The starting design is a helical minibinder of 75 residues, modeled against an MmcQ/YjbR family DNA-binding protein from Pseudomonadota.

Starting design: QSREEERRLERLQRLLENFSDDNLTELLSLADIFAEALGLGELFEEALSAKSREEFVRRMRRFVREVERKVRAQQ

Target: MSIVDDIKDRANQYADVEQGQSCSQTSFKTNKKAFLFIGEQGGRHKAMFKLSASKAEAIELAKAEPKNYQAGSGAWVTARFSDEEPMPTKRWQIWLEESYSLSAKK

The predicted pose of the binder on its target:
């Protein structure tokens, strides 16, 4: 099972989640707000998260690993990875949970 | 402030005009800021539900026009 399947499986386990399509990516929404986009770009997986507490980490990662992480000026952050060089499990679990929580709240 | 808001709007417009997979992160970040500040969340989420690049750009243009209208109404 690939890391993408693991991330999607975890996203679907949260309450009140709607899975859909957005451009060429799979989207996950709660409370009518997207909290995960996941798909493919340039032969690698691509996942987009909304971050708050973890945003500082993401900014530093974007500086240290600019090919793998991109931090927007707002909440959205992008990670690019592969099955051979995946996001660390603990990192994507924390980022996904944070992103879900931000969208689940009013 | 109004000056920073106008700069963000101009950047949002440029990102959409030059839309690419590489600028999507910043596009969504700025659009989300406006959607939250101006109560345009439903319109933003409709754009995010587009199933093609062409439809996404079309819906985002509609969203940005609403942002422009609301920003100008504040002045």
């Amino acid at each position: 099972m690939s890391i993408v399947d693991d991330i999607k499986d975890r996203a679907n386990q949260y309450a009140d989640v709607e899975q859909g399509q957005s451009c060429s990516q799979t989207s996950f929404k709660t409370n009518k707000k997207a909290f995960l986009f996941i798909g493919e770009q340039g032969g690698r997986h691509k996942a987009m998260f909304k971050l708050s507490a973890s945003k500082a980490e993401a900014i530093e990662l974007a500086k240290a690993e600019p090919k793998n992480y991109q931090a927007g000026s707002g909440a959205w952050v992008t990670a690019r990875f592969s099955d051979e060089e995946p996001m660390p499990t603990k990192r994507w679990q924390i980022w996904l949970e944070e992103s879900y929580s931000l969208s689940a709240k009013k | 402030q109004s000056r920073e808001e106008e700069r963000r709007l101009e950047r949002l417009q440029r990102l959409l005009e030059n839309f690419s997979d590489d600028n999507l992160t910043e596009l969504l970040s700025l659009a989300d800021i406006f959607a939250e500040a101006l109560g345009l969340g439903e319109l933003f989420e409709e754009a995010l539900s587009a199933k093609s690049r062409e439809e996404f750009v079309r819906r985002m243009r509609r969203f940005v026009r609403e942002v422009e209208r609301k920003v100008r109404a504040q002045q």

The binder's second helix lies across the target's strands and an adjoining loop, meeting the nonpolar side chains of target F37, M48 and W76 and the polar groups of Q70, S73 and T78. Its third helix reaches target S22 and the lysines K29, K32 and K33. All structures and effects on binding described here are computed estimates, with no experimental test behind them. Mutations always refer to binder residues.

## Candidate 1

S29 rests against target G72 and G74 and hydrogen-bonds to the backbone of G74 and W76, while binder F56 grazes target C23. What do S29T and F56Y do together?

Prediction: The pair ranks far lower than the starting design, with no reliable bound arrangement. Threonine's extra methyl group may crowd the target loop, though its effect cannot be separated from the tyrosine's.

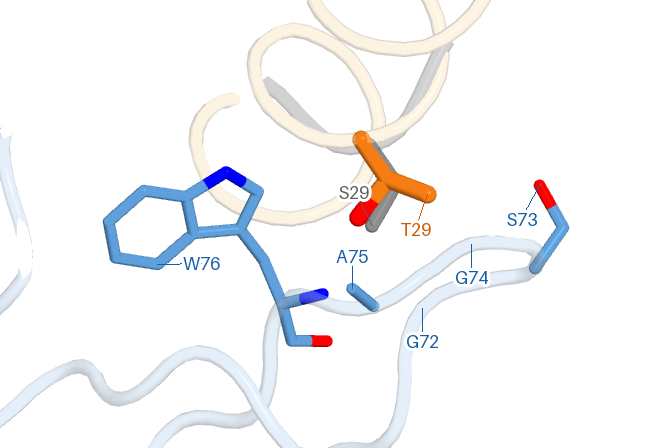
S29T is overlaid on the earlier pose near target G72, G74 and W76, with the old side chain gray, the new one orange and target residues blue. Here and below, any dashes link polar atoms that lie close in one sampled model; the discussion ignores those that don't recur across predictions.

## Candidate 2

L48 lies against target F37 and makes a backbone hydrogen bond to target S22. How does L48Y fare?

Prediction: The ranking is essentially unchanged, so the starting design stays. Y48 keeps both contacts, touches target K29 and A34, and hydrogen-bonds to the A34 backbone. These additions bring no evident benefit here.

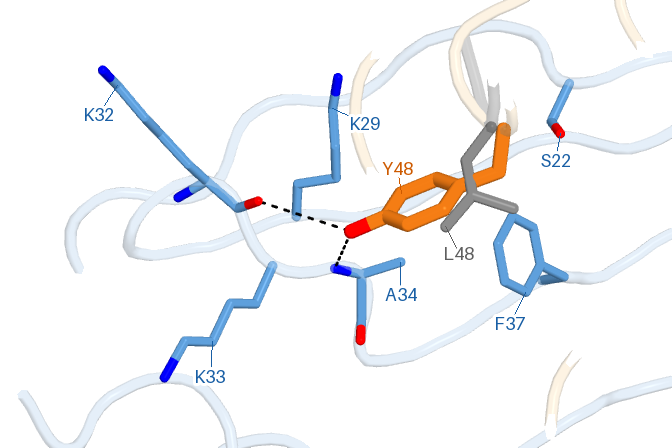
L48Y is shown with target S22, K29, A34 and F37.

## Candidate 3

L24 contacts target M48, and binder E45 forms a salt bridge with target K29 while touching K32 and K33. What follows from L24A with E45R?

Prediction: Together they are predicted to impair binding. A24 hardly reaches target K46 and M48, and R45 retains only target K32. Lost packing and a positive charge placed among lysines are both plausible causes.

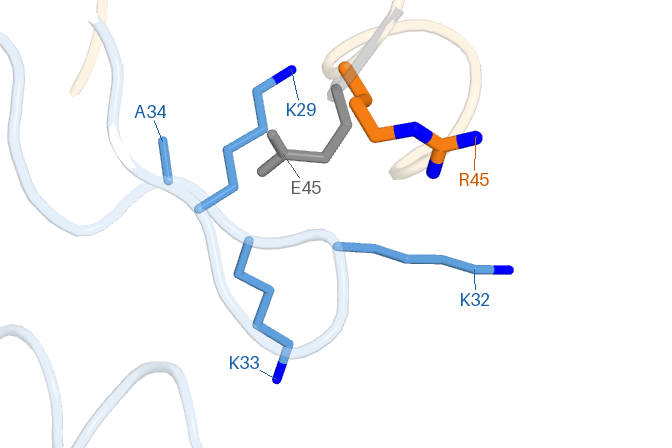
E45R is shown beside target K29, K32 and K33.

## Candidate 4

E26 hydrogen-bonds to the side chain and backbone of target S73, and binder L48 meets target S22 and F37. What is the effect of E26F with L48F?

Prediction: This candidate ranks far lower and cannot be placed on the target with confidence. Phenylalanine cannot supply glutamate's side-chain hydrogen bonds, which may matter, but either mutation could be responsible.

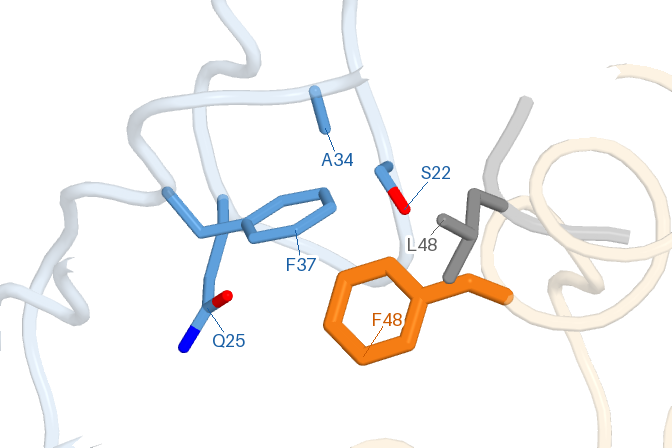
L48F appears with target S22, Q25, A34 and F37.

## Candidate 5

D32 forms a salt bridge with target K50, and binder L48 sits against target F37. How does D32N with L48F compare?

Prediction: The mutations are predicted to impair binding severely, and no dependable pose emerges. Neutralizing D32 would remove its charge pairing, although L48F, shared with the previous candidate, is also suspect.

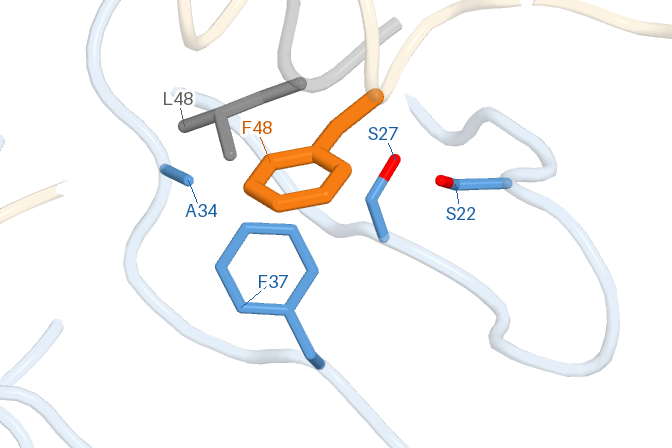
L48F is shown near target S22, S27, A34 and F37.

## Candidate 6

E45 pairs with target K29 and touches K32 and K33. What happens when E45F replaces the charge with an aromatic ring?

Prediction: E45F is predicted to improve binding, giving a new best design so far. The ring lies against all three lysines, whose long hydrocarbon stems probably offer a useful packing surface. Elsewhere, binder F19 meets target C23, and binder D22 and E42 gain salt bridges to target R80 and K32, respectively. Binder S49 loses its hydrogen bond to target K29.

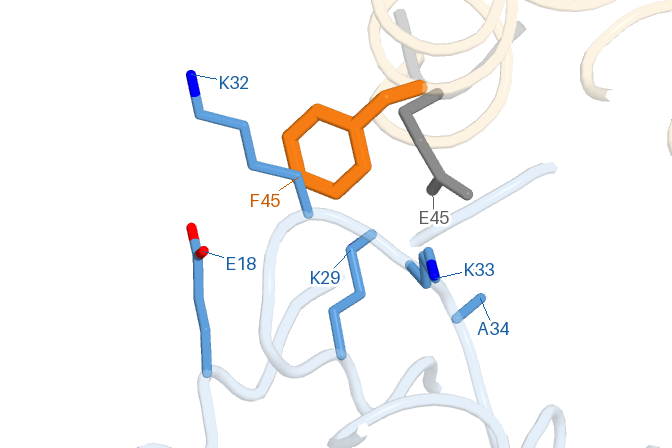
E45F is shown among target K29, K32 and K33.

## Candidate 7

In the design now carrying E45F, L24 touches target M48 and binder S29 bonds to the backbone of target G74 and W76. What do L24Q and S29G do?

Prediction: They rank far lower, leaving the binding mode uncertain. One makes a nonpolar contact polar and the other removes a hydroxyl, but this pair alone cannot apportion the loss.

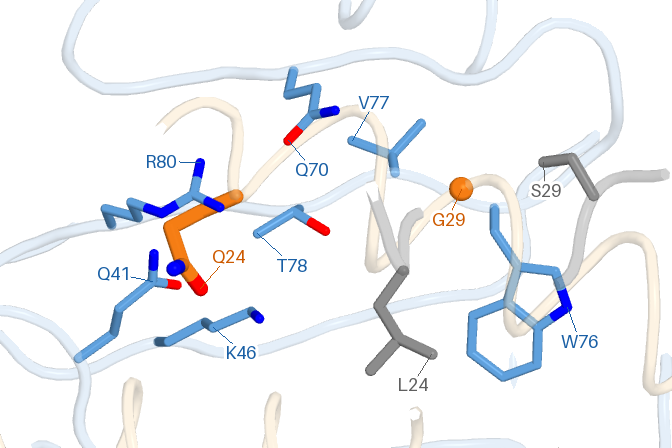
S29G and L24Q are overlaid on the earlier pose with target K46, Q70, W76 and T78.

## Candidate 8

What does L24Q do by itself, replacing the leucine that contacts target M48?

Prediction: It too ranks far lower, again without a trustworthy pose. L24Q is therefore enough to cause a large loss in this background, perhaps because the amide sheds water without settling against polar partners.

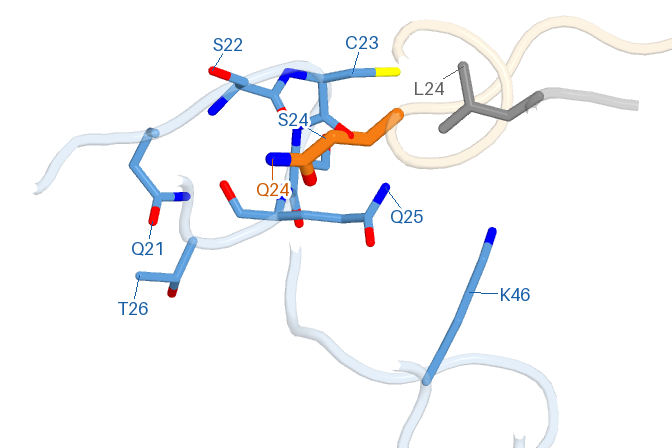
L24Q is superimposed on the earlier pose near target C23, Q25 and K46.

## Candidate 9

D21, in a loop, touches target Q41 and makes a backbone hydrogen bond to target K46, while binder F56 rests on target C23. How do D21E and F56L fare?

Prediction: These conservative mutations are predicted to impair binding greatly. E21 keeps the bond but leaves target Q41, and L56 still reaches target C23. Binder F19 loses its contact with C23, and binder S29 its bond to target G74, suggesting a wider shift in fit.

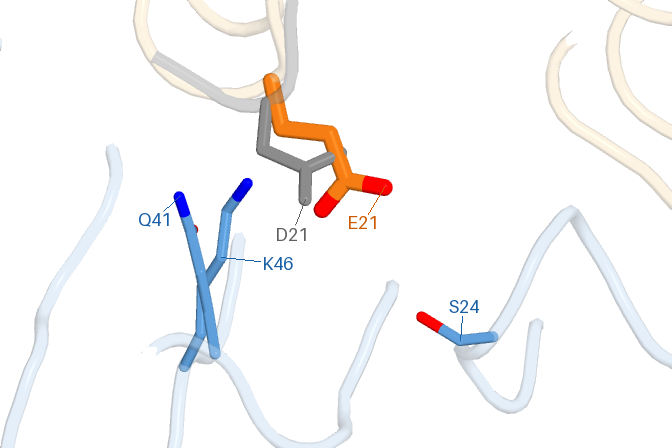
D21E is shown with target S24, Q41 and K46.

## Candidate 10

E26 hydrogen-bonds to target S73, and binder L48 has its backbone bond to target S22. What comes of E26Q with L48R?

Prediction: The result ranks far lower and has no convincing placement. Both mutations make the binder more positive, which may suit this lysine-rich surface poorly.

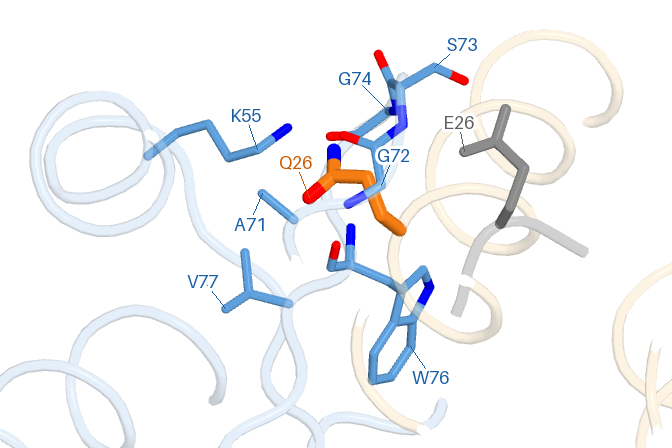
E26Q is overlaid on the earlier pose beside target G72, S73 and G74.

## Candidate 11

L28, on the second helix, nestles against target F37 and W76. What does L28Y do at this aromatic patch?

Prediction: It ranks lower. Y28 keeps both neighbors and adds target M48, but binder S29 loses its hydrogen bond to target G74. The larger ring may nudge the helix away from its preferred position.

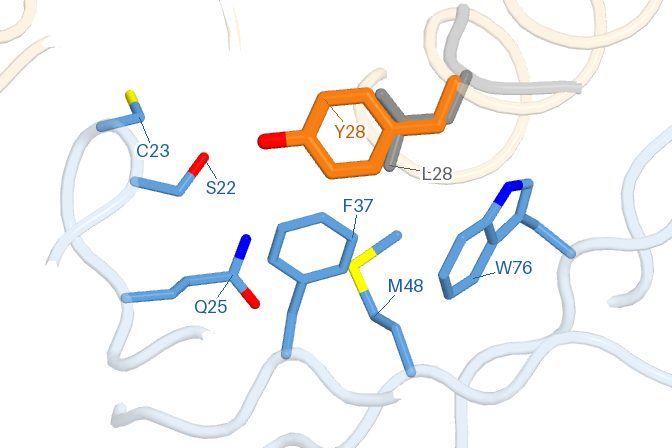
L28Y appears with target F37, M48 and W76.

## Candidate 12

L30 only brushes target S73, while binder E42 forms a salt bridge with target K32. How does L30A with E42N rank?

Prediction: It ranks far lower, and its contacts cannot be read reliably. Losing the salt bridge could contribute, as could weaker packing within the binder.

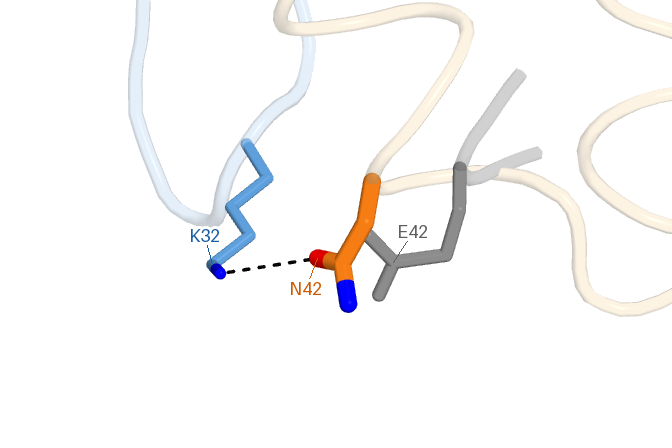
E42N is shown beside target K32.

## Candidate 13

L24 contacts target M48, and binder L48 makes its backbone bond to target S22. What happens when L24Q and L48Y are combined?

Prediction: The combination ranks higher and joins E45F in the best design so far. Q24 keeps target M48 and hydrogen-bonds to target Q25 and K46. Y48 keeps the S22 bond, lies against target A34 and F37, and bonds to the A34 backbone. Target R80 trades its salt bridge with binder D22 for a backbone hydrogen bond with binder D21.

L24Q alone ranks far lower in the same background, and L48Y is neutral in the starting design. The tyrosine may steady a pose in which glutamine can find its partners.

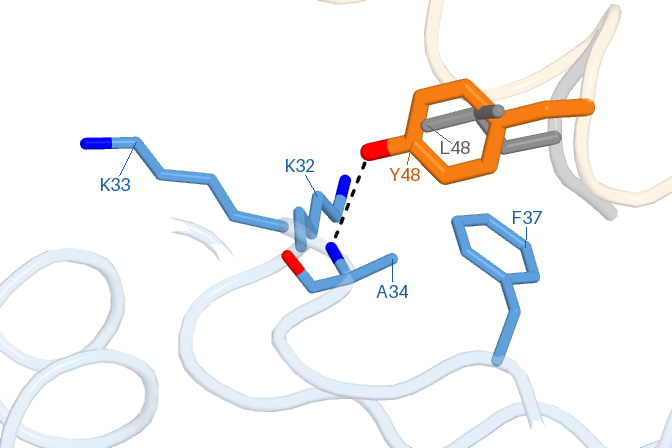
L48Y is shown with target K32, K33, A34 and F37.

## Candidate 14

T25 hydrogen-bonds to target Q70 and T78 and touches W76 and V77, while binder F45 covers the target's lysine cluster. What do T25L and F45E do?

Prediction: They are predicted to impair binding sharply, with no well-defined complex. Leucine lacks threonine's hydroxyl and takes more room, a plausible cause, though T25L is not tested alone.

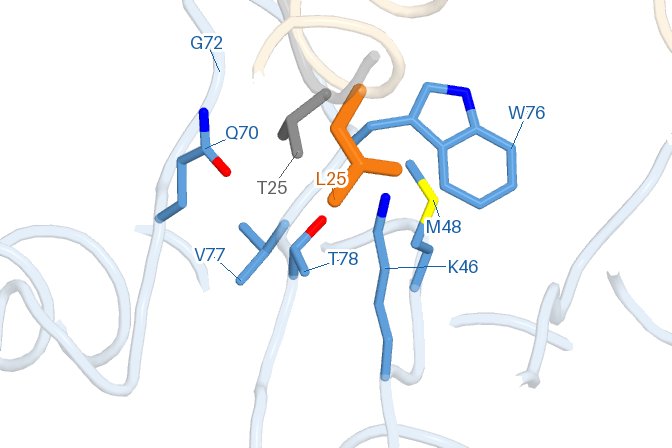
T25L is superimposed on the earlier pose near target Q70, W76, V77 and T78.

## Candidate 15

F45 lies along target K29, K32 and K33, and binder R53 skims target C23. What is the effect of F45P with R53Q?

Prediction: This pair ranks far lower. P45 scarcely reaches the lysines, Q53 remains peripheral, and Y48 loses its bond to target A34, as does binder D21 to target R80. New polar contacts from binder D22, D32 and S49 evidently do not compensate. Proline may distort the third helix as well as remove packing.

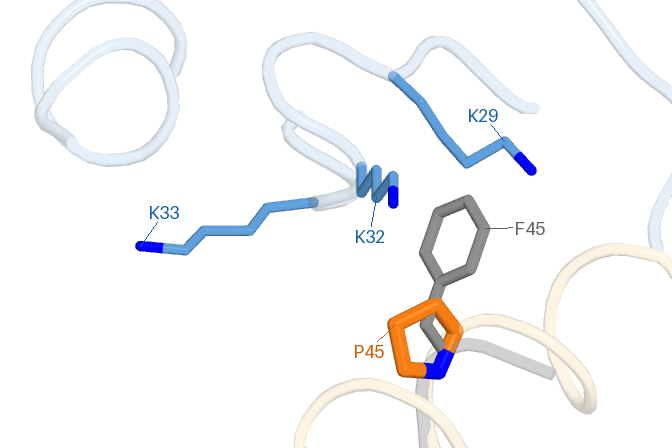
F45P is shown beside target K29, K32 and K33.

## Candidate 16

S29 bonds to the backbone of target G74 and W76, and binder F45 contacts target K29, K32 and K33. How do S29G and F45E fare together?

Prediction: They are predicted to improve binding, and both enter the best design so far. G29 makes only glancing contact with the target, while E45 restores the salt bridge to target K29. Binder D32 and S49 gain hydrogen bonds to target W76 and K29, respectively, and binder K51 meets target Q21, although T25 no longer lies against W76.

Glycine may let the helix settle differently now that Q24 and Y48 are present. Neither mutation can take sole credit, and each also occurs in a pair that ranks far lower.

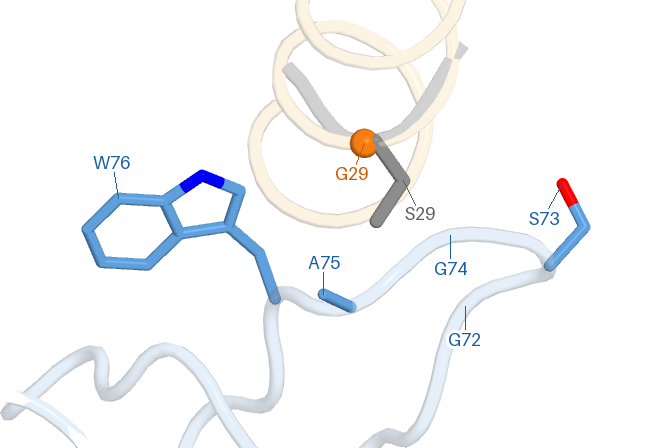
S29G appears with target G72, S73, G74 and W76.

## Candidate 17

L28 still rests against target F37 and W76. What does L28S do?

Prediction: Serine ranks far lower and yields no credible pose. A small polar side chain probably leaves the aromatic patch poorly covered. Taken with L28Y, this suggests a preference for a medium-sized nonpolar residue.

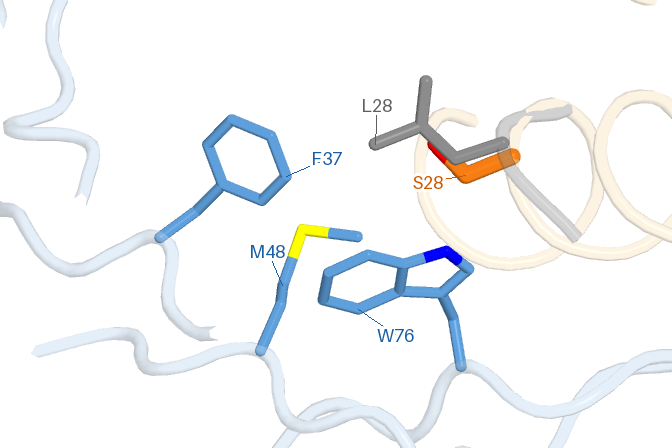
L28S is shown with target F37, M48 and W76.

## Candidate 18

F63, on the fourth helix, has no consistent contact with the target. How does F63I compare?

Prediction: It ranks about the same and is not kept. I63 also stays off the interface. Binder D32 and E45 lose their salt bridges, with E45 turning to target K33 and A34, so the contacts do not readily explain the unchanged ranking.

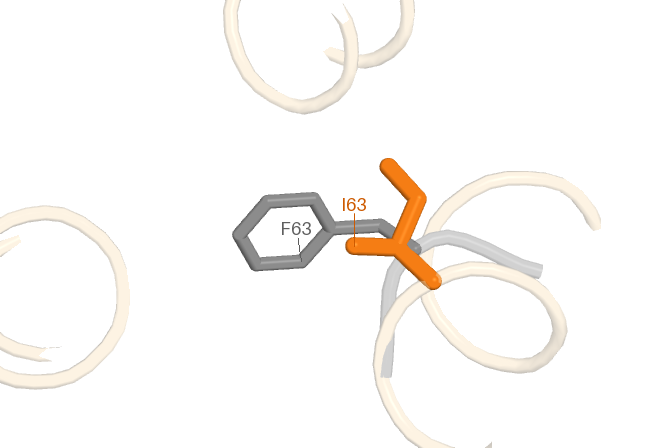
F63I is shown with no target residue close enough to draw.

## Candidate 19

S49 hydrogen-bonds to target K29. What follows from lengthening this polar side chain with S49Q?

Prediction: S49Q is predicted to impair binding substantially. Q49 only grazes target Q21, S22 and K29. Binder E45 loses its salt bridge to K29, and binder D32 its bond to target W76, despite some new packing elsewhere. Glutamine seems too long for the polar network that serine fits.

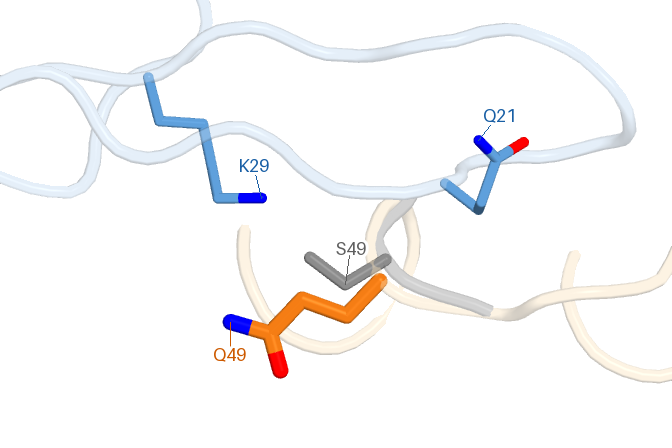
S49Q is shown near target Q21 and K29.

## What the target wants

The best design overall is candidate 16, which ranks far higher than the start and has a confidently modeled interface. It carries L24Q, S29G and L48Y, with position 45 back at glutamate.

Final design: QSREEERRLERLQRLLENFSDDNQTELLGLADIFAEALGLGELFEEAYSAKSREEFVRRMRRFVREVERKVRAQQ

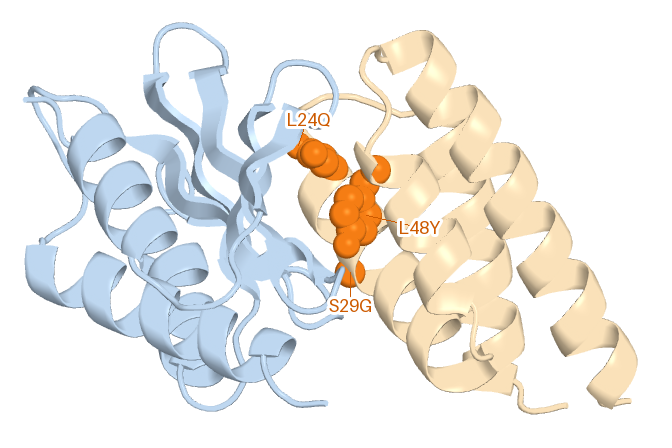
The final complex is shown with the target pale blue, the binder pale orange and the side chains that differ from the start as orange spheres.

The predictions favor a small nonpolar center surrounded by closely fitted polar contacts. At binder position 28, leucine suits target F37 and W76 better than tyrosine or serine. Around it, binder T25 offers a hydroxyl to target Q70 and T78, binder E26 bonds to target S73, and binder D32 pairs with target K50. These three are mutated only in pairs, so their individual importance is less certain.

Glutamine at position 24, reaching target Q25 and K46, is favored when tyrosine at 48 engages target A34 and F37. Facing the target's lysines, position 45 can use aromatic packing or a negative charge: phenylalanine is preferred in the starting background, while glutamate serves alongside Q24, G29 and Y48. Position 49 favors a short hydrogen-bonding side chain, and position 29 a very small residue.

The predictions argue against L24Q without its tyrosine partner, a longer side chain at 49 and, more tentatively, added positive charge near the lysines, phenylalanine at 48 or proline in the third helix. Extra contacts alone do not ensure a higher rank, and each mutation needs judging alongside its neighbors.